# A nanobody for a mixed surface on a DUF6626 protein

How do you cover a greasy patch that has charges around its rim? Hydrophobic side chains favor burial, while charged ones give up water only at a cost. That is the problem posed by the helices and loops of our target, a DUF6626 family protein from Pseudomonadota. All the structures and binding effects here are computed, with none measured at the bench.

Here is the target: MNNQTALNEIYNTLSNIGVVDTKREFYIDWLNRSEGYVRYLKHNNKQPSTDALAICSSKLKHYSKLLQQKKTTKMIELASVFTTYSTKLDLMICDNSTSKWMKQMNERTERTERIERIERIERTVH

Here is the starting nanobody: EVQLQASGGGLVQAGGSLRLSCAASRSILWAYEAGWYRQAPGKQRELVASINSDDDTKYPDSVKGRFAISRDNAENTVYLQMNSLKPEDTAVYYCNTINPLGPEFWGQGTQVTVSS

In silico complex, binder last:
């Protein structure tokens, strides 16, 4: 599941219970992003950032704790839904972060090997 | 945001009945609590009925057995059925709702006048 799909599921849940009215409101209040972020992502064919996922996850965790304290059946059920989504986002953040540093390691290794090849060539020509 | 519109007030003789409505502008399916309050001239605002997300209700002794709060989530509306009305029930009635993730919202008041 990609970042946009996961956030769309969360948006639909929040919209169904009346927490947000529009995707713009969701992006502003739950991702701490500007109103133009939706258009930016679409125009550039990009996924929401890992930072946006982290902000959403943090807010879900915060409200899950508050909802648990309400003690009604429906609020406890909603808290569980929020915790489930927060856990999903945290796992995606971890996967995204792992992919990022592994890519940086590979690029650094490739750069080092290229430099060593160039230096070997220079010594040979000499 | 939720906008609340209270209606159904009016003039009624003692012993009569009225039904107040509080319509919300969008879904209140998961509202933590909704309530009705009243304020008579020169008095403090007081709670007369509340309903939580599990449909548990609470009433002060002054109206218990005479007033009933209910909720219709499909219509986004909270009701107050007022029976066996007394002159001392004369007041401006207000509704509110508390969204579990946001601030409480208040409706405009509706006047209820009970003549002897």
């Amino acid at each position: 599941m990609n970042n946009q799909t996961a956030l769309n599921e969360i948006y639909n849940t929040l919209s169904n219970i009346g927490v947000v009215d529009t995707k713009r409101e969701f992006y502003i209040d739950w991702l701490n992003r500007s109103e133009g972020y939706v258009r930016y992502l679409k125009h550039n064919n990009k996924q929401p950032s890992t930072d946006a996922l982290a902000i959403c996850s943090s807010k879900l965790k915060h409200y899950s704790k508050l909802l648990q304290q309400k003690k009604t059946t429906k609020m406890i059920e909603l808290a569980s839904v929020f915790t489930t989504y927060s856990t999903k986002l945290d796992l995606m953040i971890c996967d995204n972060s792992t992919s990022k540093w592994m890519k940086q390691m590979n690029e650094r290794t490739e750069r080092t090997e290229r430099i060593e090849r160039i230096e070997r060539i220079e010594r040979t020509v000499h | 945001e939720v906008q609340l519109q209270a209606s159904g007030g009016g003039l009624v003789q003692a012993g009569g009945s009225l039904r107040l409505s509080c319509a919300a502008s969008r879904s209140i399916l998961w509202a933590y609590e909704a309530g009705w309050y009243r304020q008579a001239p020169g008095k403090q605002r007081e709670l007369v009925a509340s309903i939580n997300s599990d449909d548990d209700t609470k009433y002060p002794d002054s109206v218990k057995g005479r007033f009933a709060i209910s909720r219709d989530n499909a219509e986004n509306t909270v009701y107050l059925q007022m029976n066996s009305l007394k002159p001392e029930d004369t007041a401006v009635y207000y509704c509110n709702t508390i969204n579990p993730l946001g601030p409480e919202f208040w409706g405009q008041g509706t006047q209820v006048t009970v003549s002897s």

Numbering runs sequentially along each chain, without an antibody scheme. Mutations are always in the binder, and we compare each variant with the reference, the best design so far.

## Arg26Lys and Ser53Glu

Arg26, in CDR1, forms a salt bridge with target Asp21 and hydrogen-bonds to the Gly18 backbone. Ser53, in CDR2, hydrogen-bonds to target Thr72. The variant is predicted to bind less strongly than the reference. Lysine keeps the bridge and glutamate reaches target Lys70, but both hydrogen bonds disappear, perhaps a poor trade.

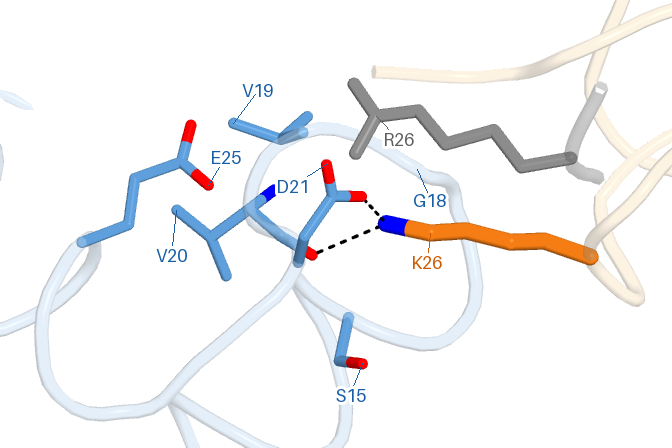
Arg26Lys near target Gly18 and Asp21, with the old side chain gray, the new one orange and target residues blue. Throughout, dashed lines are the polar contacts of just the one model drawn; the text goes by what most predictions agree on, which may be fewer bonds.

## Trp30Asp and Ser53Ile

The binder's Trp30, in CDR1, rests against target Ile17 and Lys74, while Ser53 bonds to Thr72. When we model both mutations, the complex is greatly destabilized. No reliable pose emerges. Losing a broad ring or a hydroxyl could each be costly, and we cannot separate them.

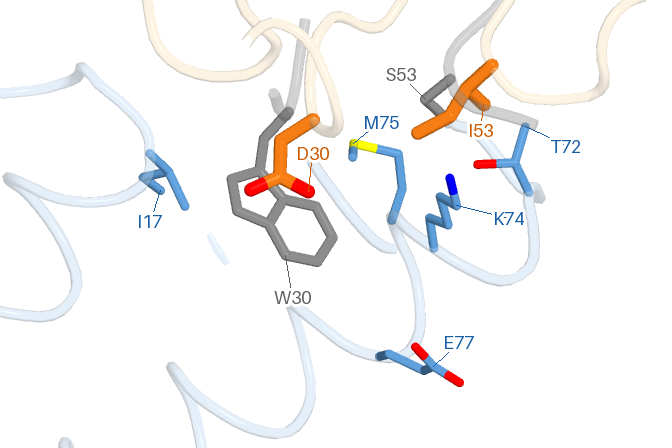
Trp30Asp and Ser53Ile near target Ile17, Thr72 and Lys74.

## Leu101Trp

Leu101, in CDR3, sits in a hydrophobic pocket formed by the target's Val19, Trp30, Tyr63, Leu67 and Phe82. The model says tryptophan likely diminishes binding. The binder's placement becomes uncertain, possibly because the indole is too bulky.

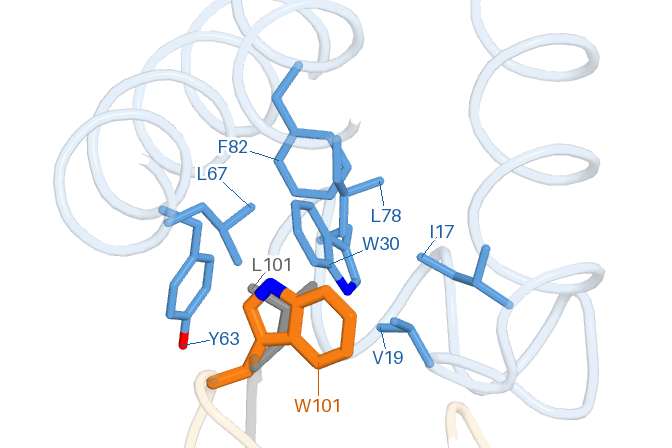
Leu101Trp laid onto the earlier design's pose, near target Val19, Trp30, Tyr63 and Phe82.

## Arg26Asn

We return to Arg26 and its hold on target Gly18 and Asp21. With asparagine, predicted binding goes down. The model settles on no convincing arrangement; this side chain may be too short to reach Asp21.

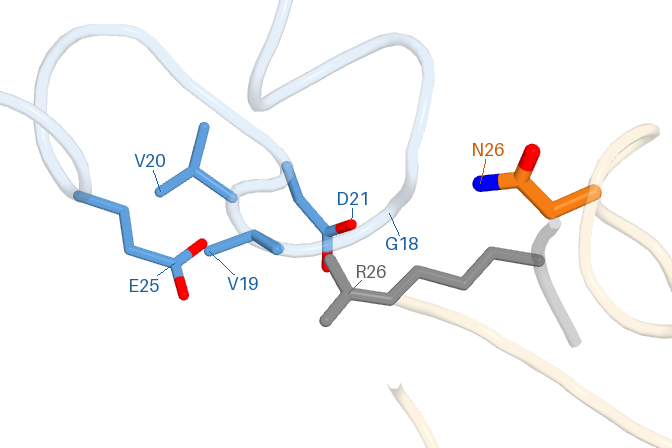
Arg26Asn near target Gly18 and Asp21.

## Asn99Tyr

Asn99, in CDR3, only grazes target Gly18 and Val19. The prediction for tyrosine: a probable wash. It merely brushes target Ile17 and Gly18, so the ring apparently finds little to bury.

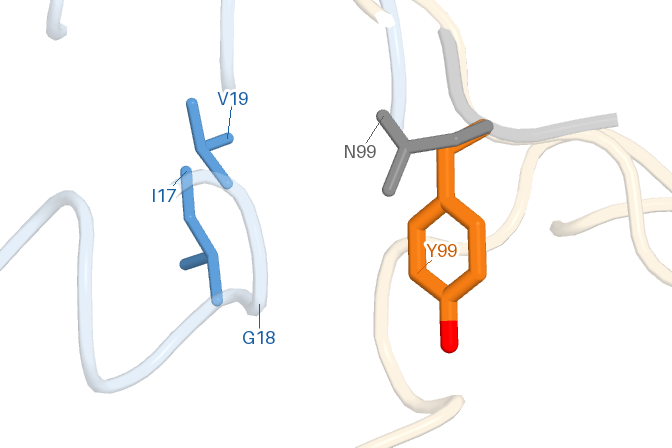
Asn99Tyr near target Ile17, Gly18 and Val19.

## Leu29Glu and Tyr32Glu

Neither of these CDR1 residues holds a lasting contact with the target. If both became glutamate, predicted binding would improve. Glu29 gains a salt bridge and a backbone hydrogen bond with target Lys74, while Glu32 bridges to Lys70 and leans on Met75. Acids plausibly suit this lysine-rich edge, though the credit belongs to the pair. Both go into the new reference.

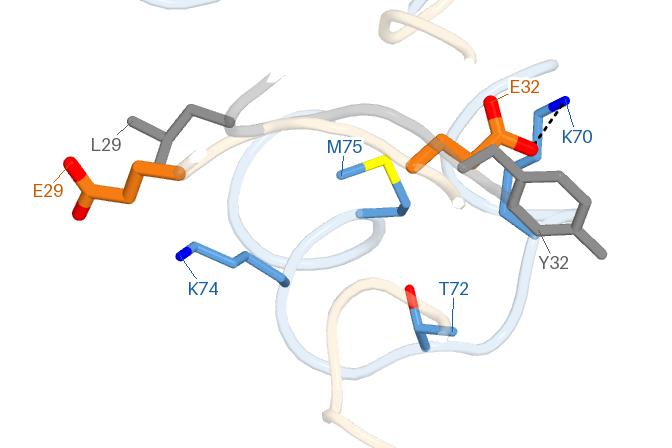
Leu29Glu and Tyr32Glu near target Lys70, Lys74 and Met75.

## Asp54Leu

Asp54, in CDR2, nestles against target Thr72 and Thr73 and hydrogen-bonds to the backbone of Thr73 and Lys74. The leucine variant is expected to bind far less strongly than the reference. It has no dependable pose. A carboxylate can accept hydrogen bonds from backbone amides, and leucine cannot, which probably explains the loss.

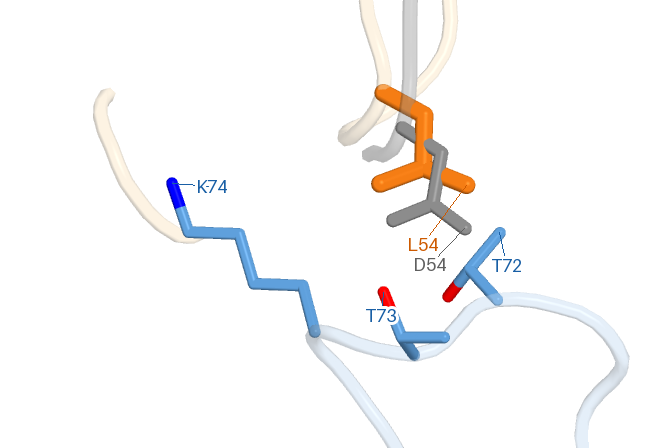
Asp54Leu near target Thr72, Thr73 and Lys74.

## Pro103Lys

Pro103, in CDR3, makes no consistent target contact. With lysine modeled there, the complex is stabilized, and this becomes our reference. Lysine also stays clear of the target. Elsewhere, Arg26 gains backbone bonds to target Gly18 and Val19, while Asn99 and Pro100 lose contacts. The contacts offer no clear explanation, though removing proline may let the loop adjust.

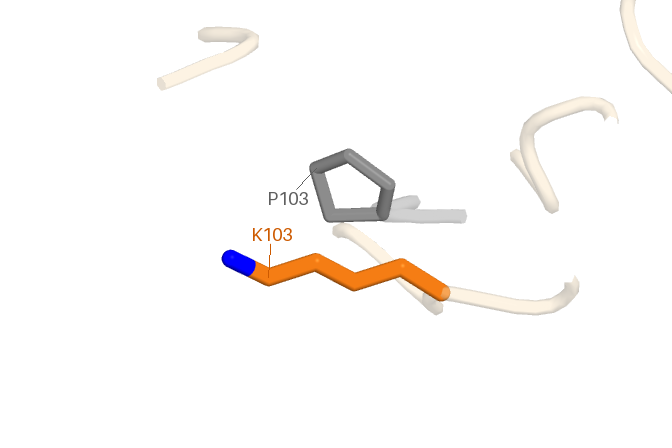
Pro103Lys, with no target residue close enough to be drawn.

## Glu32Arg and Asp54Thr

Glu32 pairs with target Lys70, and Asp54 holds the backbone of Thr73 and Lys74. According to the model, these mutations likely weaken binding. Arginine puts positive charge beside Lys70, and threonine scarcely reaches the target. Either could be responsible.

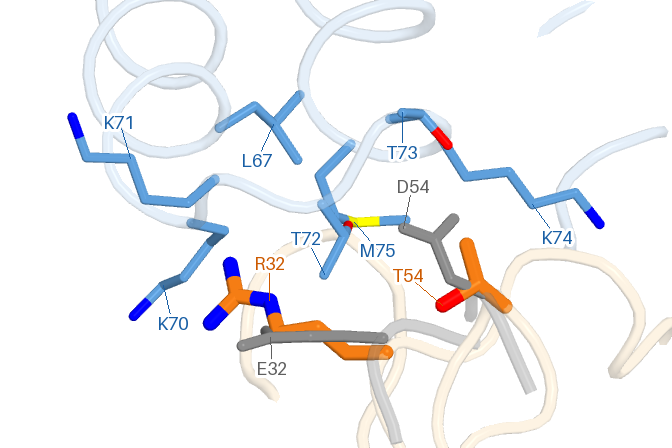
Glu32Arg and Asp54Thr near target Lys70, Thr73 and Lys74.

## Arg26Gln

Arg26 now bridges to target Asp21 and Glu25, besides bonding to the nearby backbone. With glutamine, predicted binding stays about where it is, so we keep arginine. Gln26 lies against target Gly18 and hydrogen-bonds to Asp21. Charge therefore seems dispensable, and glutamine may have the reach that asparagine lacks.

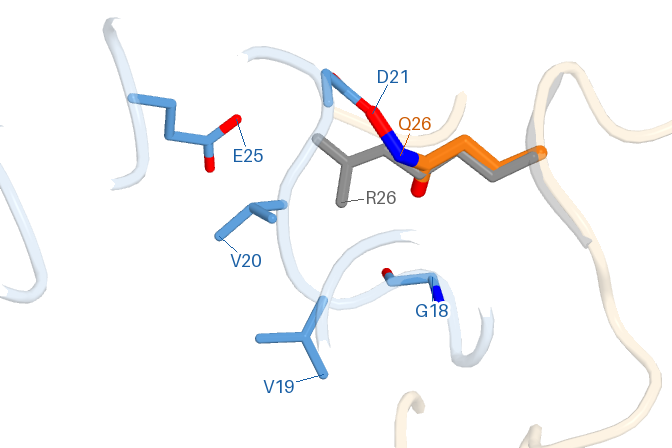
Arg26Gln near target Gly18, Asp21 and Glu25.

## Leu101Phe

Leu101 currently touches the target's Val19, Trp30, Tyr63 and Phe82. The computed verdict on phenylalanine: probable impairment. The ring meets the same partners, while Arg26 loses its links to target Val19 and Glu25. As with tryptophan, bulk may be the trouble.

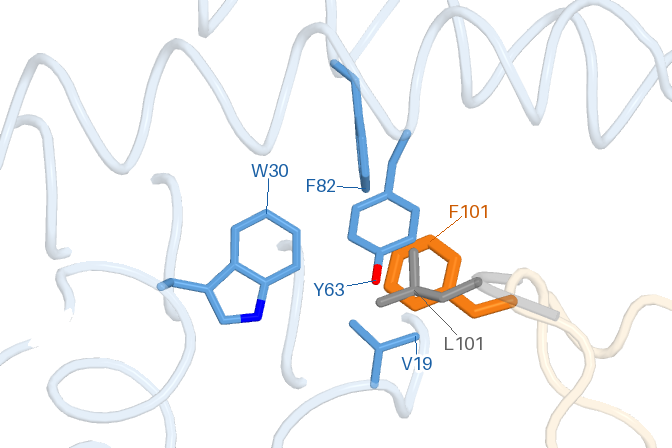
Leu101Phe near target Val19, Trp30, Tyr63 and Phe82.

## Glu29Arg and Asp54Glu

Glu29 pairs with the charge of target Lys74, and Asp54 bonds to the backbone there. Were both mutations made, we would expect binding to be compromised. The backbone bonds survive, but Arg29 brings like charge to Lys74, and Glu54 no longer sits snugly against target Thr73. Repulsion and extra length are both suspects.

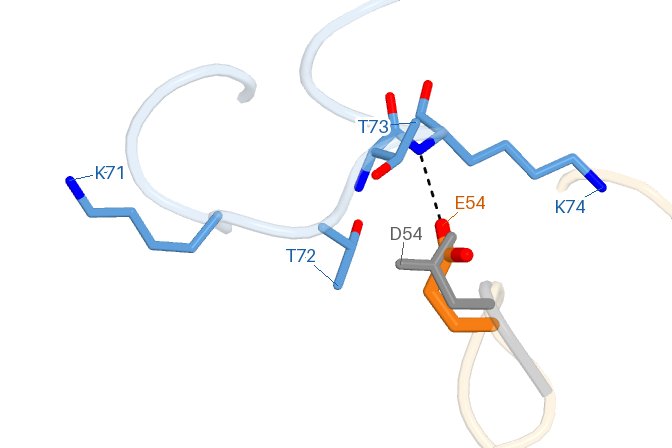
Asp54Glu near target Thr72, Thr73 and Lys74.

## Asp54Tyr

Now Asp54 changes alone, starting from the same grip on target Thr72 through Lys74. This variant is predicted to bind much more weakly than the reference. Tyrosine touches Thr72 but makes no backbone bonds, and Ser53 and Glu29 lose their hydrogen bond and salt bridge, respectively. A compact carboxylate seems to anchor this whole region.

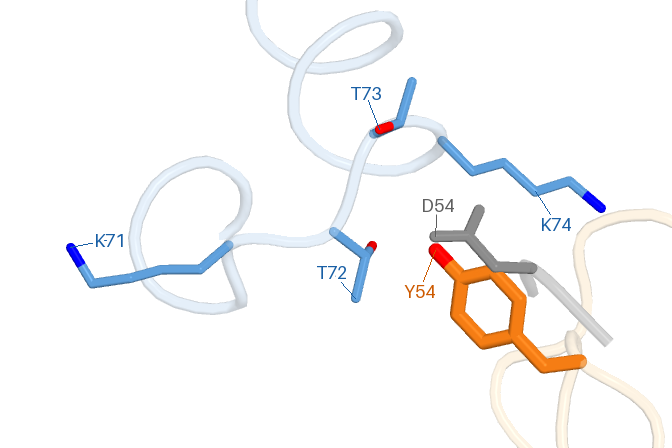
Asp54Tyr near target Thr72, Thr73 and Lys74.

## Trp30Tyr and Leu101Phe

The binder's Trp30 covers target Ile17, Lys74 and Leu78, and Leu101 occupies the pocket. In the model, these mutations destabilize the complex. Tyr30 keeps those partners and adds a hydrogen bond to target Glu77, but Phe101 misses the target's Trp30. Since phenylalanine alone is already unfavorable, we cannot pin the loss on tyrosine.

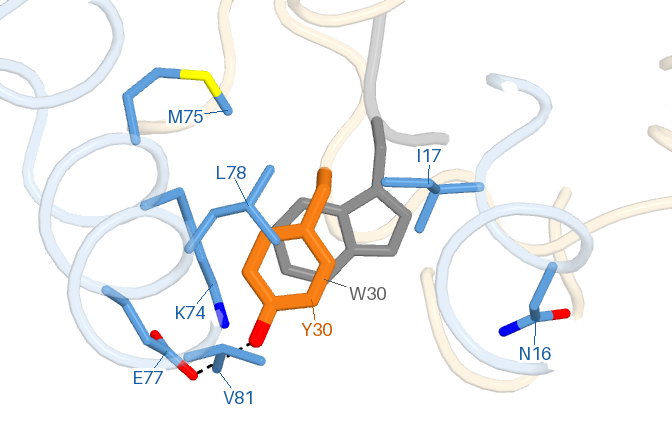
Trp30Tyr near target Ile17, Lys74, Glu77 and Leu78.

## Glu29Val

Glu29 holds target Lys74 through both charge and backbone. The model suggests valine likely has little effect on binding, and glutamate stays. Valine hardly contacts Lys74, so that salt bridge appears optional. Glu32 may have supplied more of the earlier gain, although it is never introduced alone.

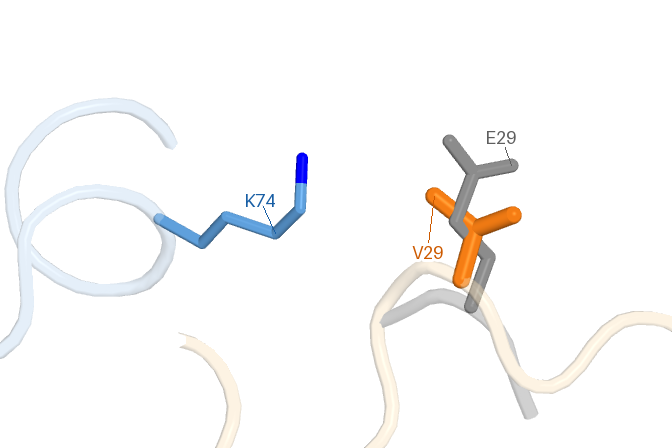
Glu29Val near target Lys74.

## Leu101Val

Again we start from Leu101 against the target's Val19, Trp30, Tyr63 and Phe82. With valine, predicted binding goes up, and we keep it. Val101 gives up Phe82 but retains the rest. Asn99 now bonds to the target's Gly18 backbone, while Arg26 loses its backbone bonds and its bridge to Glu25. A smaller side chain may let CDR3 seat more comfortably, which would fit the results with both aromatics.

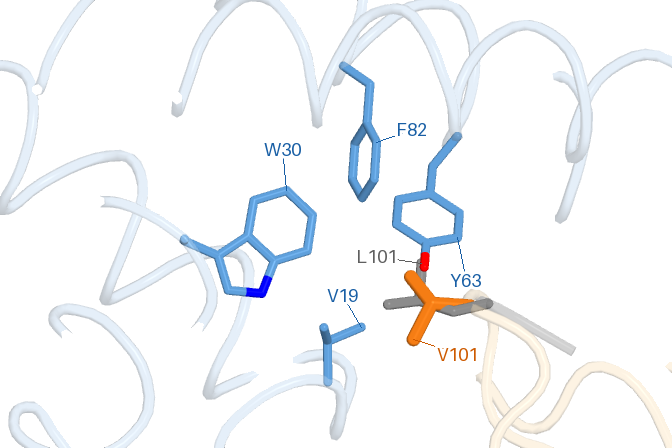
Leu101Val near target Val19, Trp30, Tyr63 and Phe82.

## What this target wants

The best design carries Leu29Glu, Tyr32Glu, Leu101Val and Pro103Lys. It has a confidently modeled interface and is predicted to bind far better than the start.

Here is its sequence: EVQLQASGGGLVQAGGSLRLSCAASRSIEWAEEAGWYRQAPGKQRELVASINSDDDTKYPDSVKGRFAISRDNAENTVYLQMNSLKPEDTAVYYCNTINPVGKEFWGQGTQVTVSS

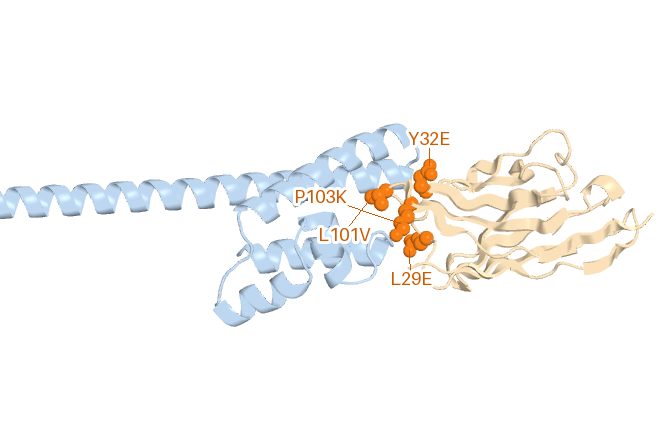
The whole final complex, with the target pale blue, the binder pale orange and side chains that differ from the start as orange spheres.

The predictions favor a small aliphatic side chain at binder position 101, in the pocket lined by the target's Val19, Trp30 and Tyr63. They most clearly favor keeping Asp54 against the backbone around target Thr73. The binder's Trp30 covers target Ile17 and Leu78, and Ser53 bonds to Thr72, though neither is tested alone.

Around the rim, the predictions favor glutamates at 29 and 32 facing the target's lysines, with valine tolerated at 29. Position 26 accepts arginine or glutamine facing target Asp21, and lysine is preferred to proline at 103, apparently indirectly. They argue against aromatic bulk at 101, leucine or tyrosine at 54, asparagine at 26 and, more tentatively, positive charge beside target Lys70 and Lys74.